User: The target is a transcriptional repressor from the Terrabacteria group.

Target sequence: MTAYPEIAAFRARGLRVTPQRSLVFRLVREMGADHPSAETVHVRATREMPSLSLRTVYAILDELEELKAIRSIDLGTGSKRFCVNPKRHHHLVCTRCAKIKDVFVPVDPVEVPPDQRQGFVITEQDVVFRGVCAECRA

Starting minibinder: PRRRRGGEPLTNDEYWDVMEAFWILRLYLEETGDEARLERAKRRNEEFIRAFRDPDEVLTLEDALELLEEAAQ

The two are predicted to dock like this:
Amino acid sequence: MTAYPEIAAFRARGLRVTPQRSLVFRLVREMGADHPSAETVHVRATREMPSLSLRTVYAILDELEELKAIRSIDLGTGSKRFCVNPKRHHHLVCTRCAKIKDVFVPVDPVEVPPDQRQGFVITEQDVVFRGVCAECRA
Amino acid sequence: PRRRRGGEPLTNDEYWDVMEAFWILRLYLEETGDEARLERAKRRNEEFIRAFRDPDEVLTLEDALELLEEAAQ
């Protein structure tokens, strides 16, 4: 629920999201730095709304991705995961169990040499650290 | 410039409240077919996201609400 008058004014004009959208949005916010799949979101959502389909969860997550509220990440883990942390960060990926963790550390930029840029204008660099998590090392 | 002085930085909870408002607005504009207003709302939404993620910027709630109001015009 929002307490801000400007948002309340939008809702007073009949502008609102469906209960399914509200539920999925709240769960995405609550999951924070977790990297849920759509299936994980669906499992949690059906605790409150048992009839909610996985198809509907996918559609809502696609809307949130189009909005740029979340990002999908495909780090070779078998299924699409969603990054819901709004702050800039990097990722650790376990190559054995596909666990994904956030890392909030500065990483020095790596420059693509001019002769290798191939006409691209570089706008972003993402860093992924691949390795073995503590559980898989055991 | 003045809206960036003296205010507290936008919290993660406030960020999500404003994102929800952008979502509601864009869903409405998509249904009306008003492409010019939709594109403006998208631009202000992207500006809001970029400003929140920029470690060198302080985005306040007032700043965020102004972007939302501009998107709604």
């Amino acid at each position: 629920m929002t307490a801000y008058p400007e948002i309340a004014a939008f809702r007073a004009r009949g502008l609102r999201v469906t209960p399914q959208r509200s539920l999925v949005f709240r769960l995405v916010r609550e999951m924070g730095a977790d990297h849920p799949s759509a299936e994980t979101v669906h499992v949690r959502a059906t605790r409150e709304m048992p009839s909610l389909s996985l198809r509907t969860v996918y559609a809502i997550l696609d809307e949130l991705e189009e909005l740029k509220a979340i990002r999908s990440i495909d780090l070779g883990t078998g299924s699409k995961r969603f990054c819901v942390n709004p702050k800039r960060h990097h990722h650790l990926v376990c190559t054995r169990c596909a666990k994904i963790k956030d890392v909030f550390v500065p990483v020095d930029p790596v420059e693509v040499p001019p002769d290798q840029r191939q006409g691209f204008v570089i706008t972003e660099q993402d860093v992924v650290f691949r390795g073995v998590c503590a559980e898989c090392r055991a | 410039p003045r809206r960036r002085r003296g205010g507290e930085p936008l919290t993660n909870d406030e960020y999500w409240d404003v994102m929800e408002a952008f979502w509601i607005l864009r869903l409405y504009l998509e249904e009306t077919g008003d492409e010019a207003r939709l594109e403006r709302a998208k631009r202000r939404n992207e500006e809001f996201i970029r400003a929140f993620r920029d470690p060198d910027e302080v985005l306040t709630l007032e700043d965020a609400l102004e972007l939302l109001e501009e998107a709604a015009q």

All structures and binding effects here are predicted from modelled interfaces, not measured.

Is predicted binding preserved, improved or reduced following D17→F/W23→N in the binder?

Model: Greatly reduced, with no reliable pose. Both edits lie in helix 1, where D17 forms a salt bridge with target R29, and W23 hydrogen-bonds to target E63 amid V17, R21, F25, I60, L64 and L67. Asparagine probably cannot fill that largely hydrophobic site, and phenylalanine cannot pair with a charge, but their effects are inseparable. The starting sequence remains the working design.

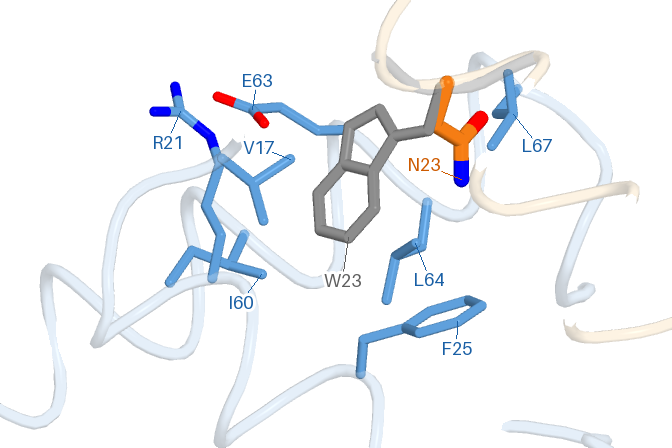
W23→N overlaid on the earlier pose near target F25, E63 and L67, with the old side chain gray, the new orange and target residues blue. Each close-up shows one of several predicted models, with close polar atoms joined by dashes; only those that persist from model to model count as bonds in the text.

User: Y15→V/L65→D would impair predicted recognition. True?

Model: Not true; it stays steady. Valine in helix 1 nearly loses tyrosine's contact with target P86, while position 65 in helix 3 shifts from target E6 to Y4. Binder N45 gains a hydrogen bond to target L67's backbone, and E14 loses one to target Y4. Neither edit is kept.

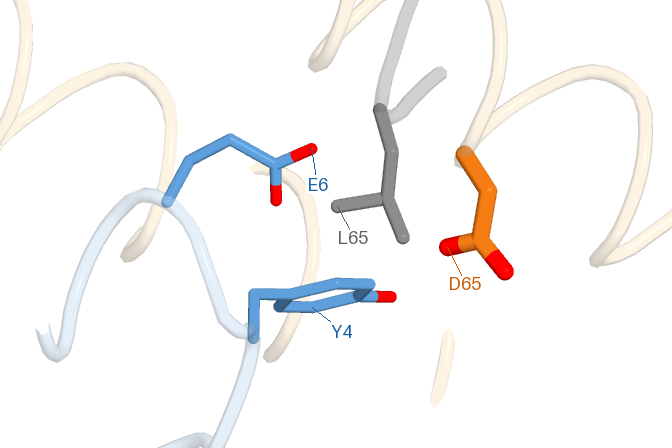
L65→D with target Y4 and E6.

User: Is the computed effect of L65→M on affinity positive, negative or null?

Model: Null. Methionine retains leucine's contact with target E6 and also reaches I7, to no evident benefit. Leucine stays.

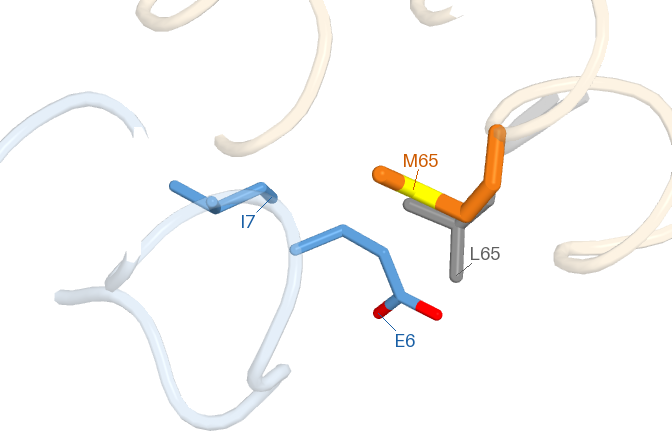
L65→M with target E6 and I7.

User: What is the expected binding outcome of I49→V?

Model: Probably improved binding. Both side chains rest against target K68 from helix 2, and binder N45 gains the hydrogen bond to target L67's backbone. The smaller valine may let the helix settle closer, though that bond also appears with Y15→V/L65→D without an overall gain. V49 enters the working design.

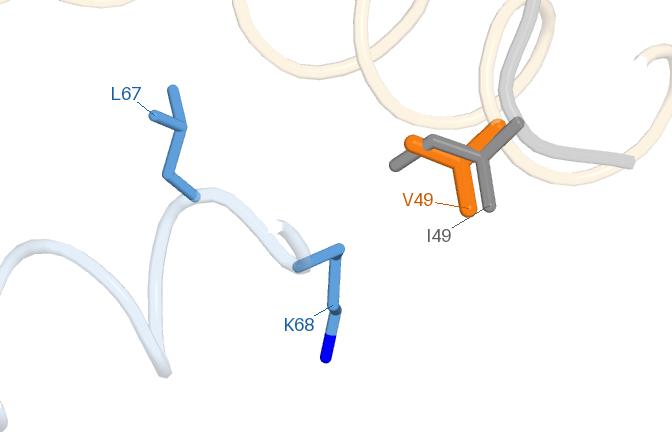
I49→V with target L67 and K68.

User: Does Y15→W/E20→F preserve, improve or reduce modelled binding?

Model: It improves it. Tryptophan keeps the contact with target P86. Position 20, also in helix 1, gives up a salt bridge with target R11, keeps F25 and adds V17. Binder W16 now reaches target V28, while E14 loses target Y4. More nonpolar contact plausibly outweighs the lost polar bonds, though neither edit can be credited alone. Both join the working design.

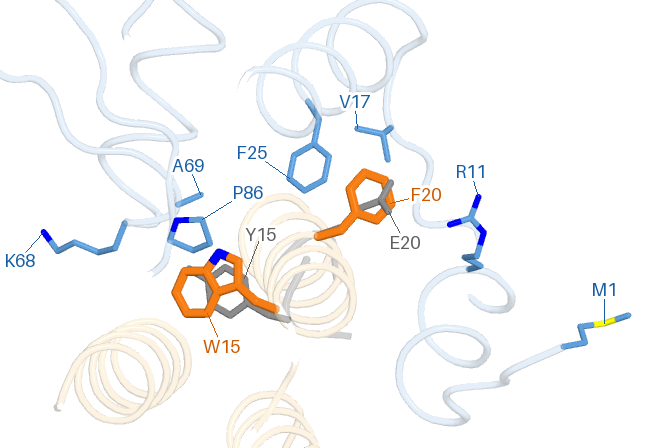
E20→F and Y15→W with target R11, V17, F25 and P86.

User: N12→Q would weaken recognition in the predictions. True?

Model: No, it holds steady. Asparagine in helix 1 only grazes target P86 and K87. The longer glutamine reaches P86 properly, but that seems to add little, so N12 stays.

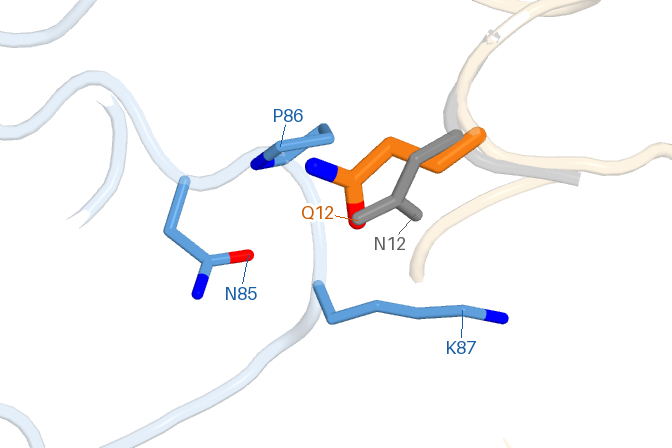
N12→Q with target N85, P86 and K87.

User: Is the predicted effect of F20→L/F52→Y positive, negative or null?

Model: Null. Leucine meets target V17 and F25 just as phenylalanine does, suggesting that position 20 need not be aromatic. Tyrosine in helix 2 stays against target P86 and K87 and adds a backbone hydrogen bond to K87. The working design is unchanged.

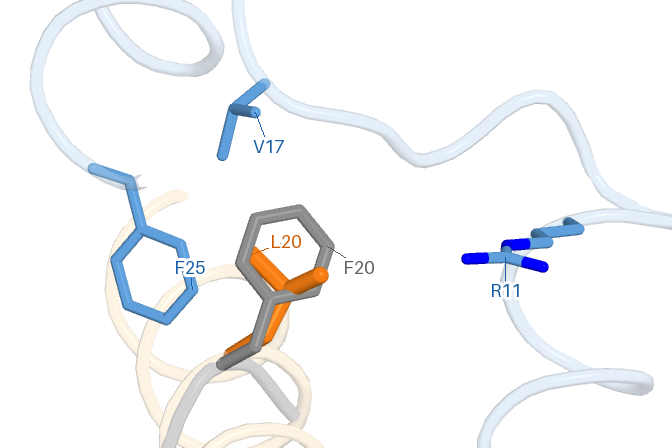
F20→L with target R11, V17 and F25.

User: What should we expect from A21→R/L61→I?

Model: Probably unchanged binding. A21 in helix 1 touches target I7, and L61 in helix 3 touches target Y4. Neither replacement holds a lasting contact, so those interactions appear dispensable. Neither is adopted.

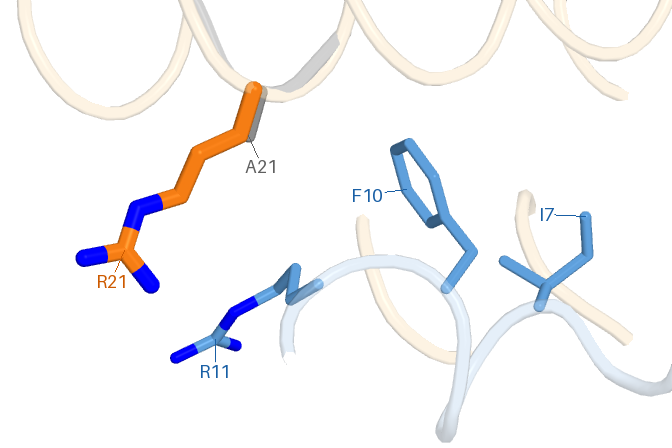
A21→R with target I7, F10 and R11.

User: Is predicted binding preserved, improved or reduced by F52→Y alone?

Model: Preserved. The ring again lies against target P86 and K87, and the added backbone hydrogen bond brings no clear gain. Either aromatic seems to suit this loop, and F52 stays.

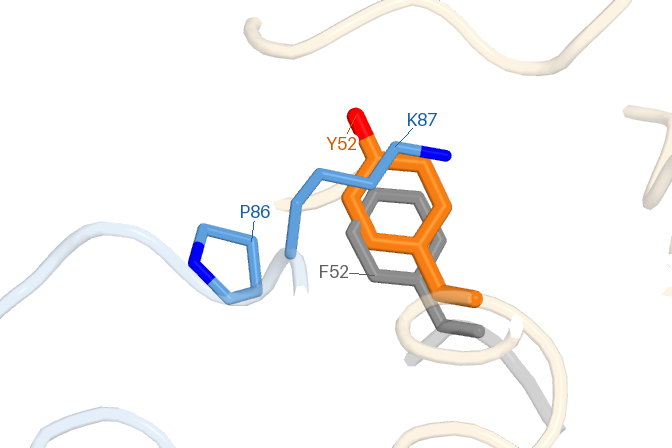
F52→Y with target P86 and K87.

User: D13→N/L61→Q would impair modelled recognition. True?

Model: Not true; it stays level. Neutral asparagine in helix 1 loses the salt bridge to target R29 but keeps the backbone hydrogen bond. Binder D17 also pairs with R29, which may cushion the loss. Glutamine lets go of target Y4, while binder V18 picks it up. Neither edit carries forward.

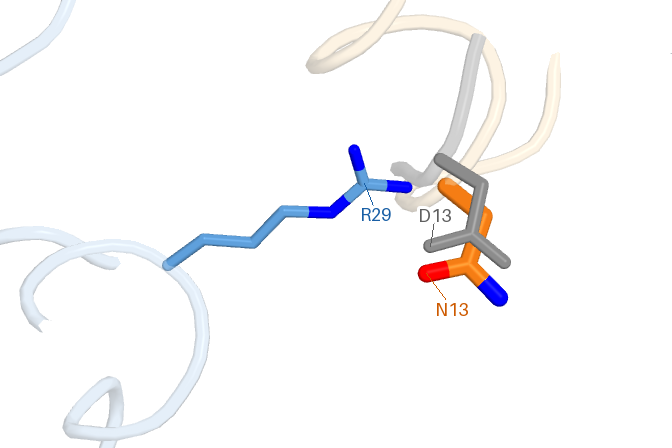
D13→N with target R29.

User: Is the computed effect of R26→L/E46→D on affinity positive, negative or null?

Model: Null. Leucine in helix 1 mostly gives up arginine's contact with target L67. In helix 2, aspartate forms a salt bridge with target K68, which glutamate only brushes. The working design stays as it is.

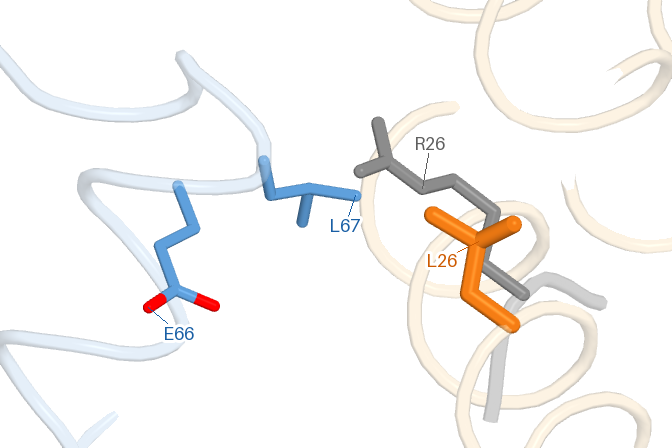
R26→L with target E66 and L67.

User: What is the expected outcome of E46→D by itself?

Model: Probably unchanged binding. The salt bridge to target K68 forms again without benefit, perhaps because water competes for both charges. It is therefore unlikely to be masking a large cost from R26→L. E46 stays.

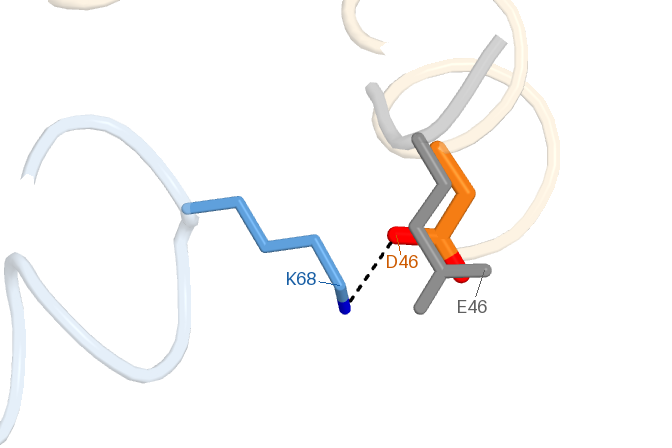
E46→D with target K68.

User: Does W15→I preserve, improve or reduce predicted binding?

Model: It reduces it. Tryptophan lies against target P86, whereas isoleucine only skims P86 and K87. Binder F52 also loses target K87, and binder E30 approaches the like-charged target E66. A broad ring probably suits the proline, but Y15→V is tolerated in the earlier paired variant, so the benefit may be specific to tryptophan or this background. W15 stays.

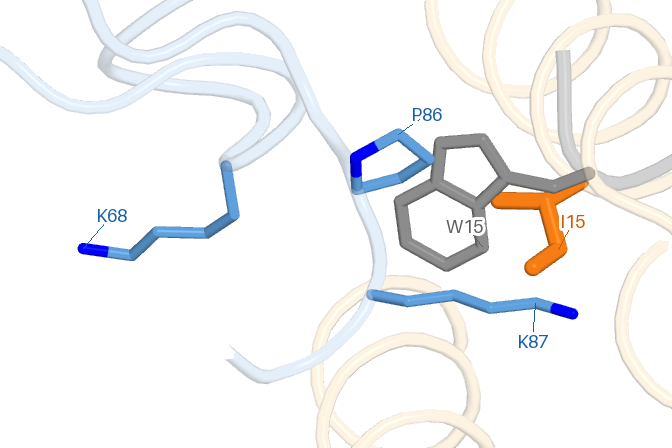
W15→I with target K68, P86 and K87.

User: F22→T/V49→E would impair recognition in the model. True?

Model: True, it would be impaired. Threonine in helix 1 touches target L67 more than phenylalanine does, and glutamate still meets target K68, though without a salt bridge. Binder W16 trades target V28 for V84. These contacts don't explain the drop. Losing F22's bulk or placing a charge at position 49 could be responsible, and both edits are dropped.

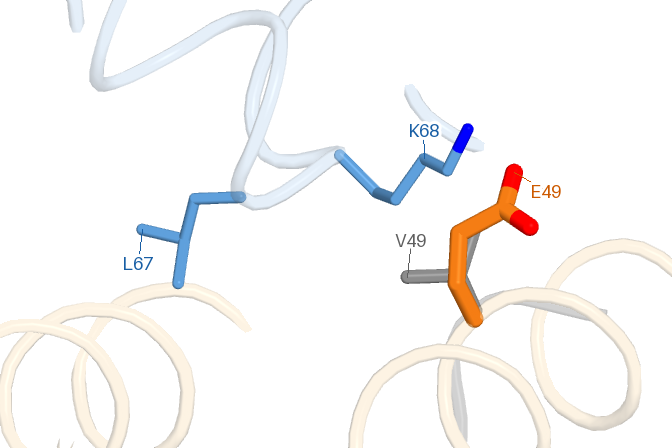
V49→E with target L67 and K68.

User: Is the predicted effect of R26→K/L68→A positive, negative or null?

Model: Null. Lysine exchanges contact with target L67 for a salt bridge to E66, while alanine in helix 3 no longer reaches target E6. Both positions appear forgiving, and the working design is unchanged.

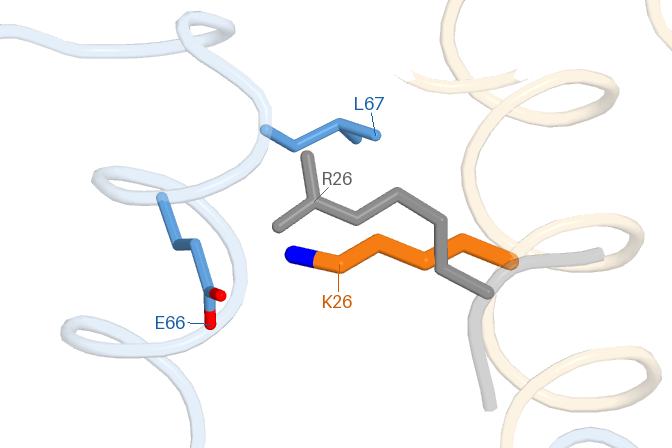
R26→K with target E66 and L67.

User: What is the expected binding outcome of L10→M/I24→V?

Model: Probably unchanged binding. Loop position 10 has no lasting contact with the target either way. In helix 1, the smaller valine keeps target V17 but loses F10 and L15, apparently at little cost. Neither edit is kept.

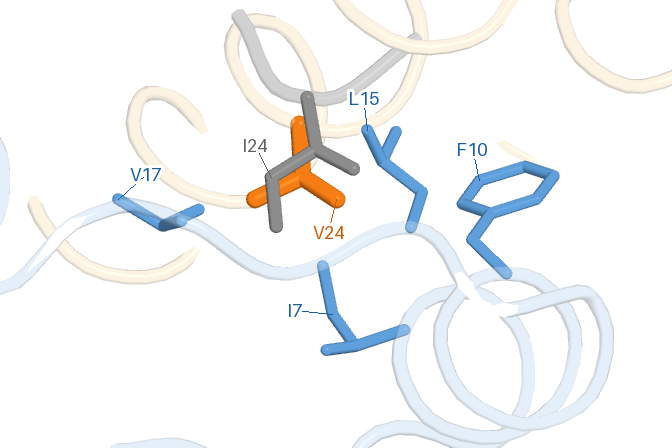
I24→V with target I7, F10, L15 and V17.

User: Which design comes out best, and what does this target want?

Model: The working design, carrying Y15→W/E20→F/I49→V, is predicted to bind better than the start and has a confidently modelled interface.

Final sequence: PRRRRGGEPLTNDEWWDVMFAFWILRLYLEETGDEARLERAKRRNEEFVRAFRDPDEVLTLEDALELLEEAAQ

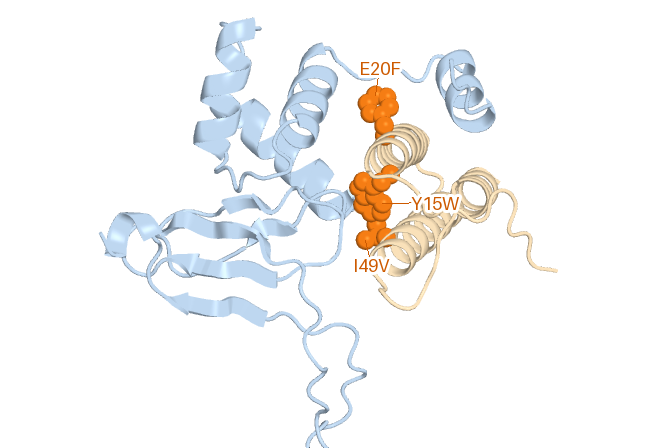
The final complex, with the target pale blue, the binder pale orange and side chains that differ from the start as orange spheres.

The predictions favor a largely hydrophobic face on binder helix 1. W23 sits among target F25, I60, L64 and L67 and hydrogen-bonds to E63, with W16 also against F25. Position 20 suits phenylalanine or leucine beside target V17 and F25, and tryptophan at 15 is favored against target P86. Binder D17 supplies a negative charge for target R29.

On helix 2, they favor a small nonpolar valine at 49 beside target K68, and accept either phenylalanine or tyrosine at 52 against target P86 and K87. The helix 3 edits and added salt bridges bring no predicted gain. They disfavor W15→I, the pair F22→T/V49→E and, above all, replacing D17 and W23 together with phenylalanine and asparagine.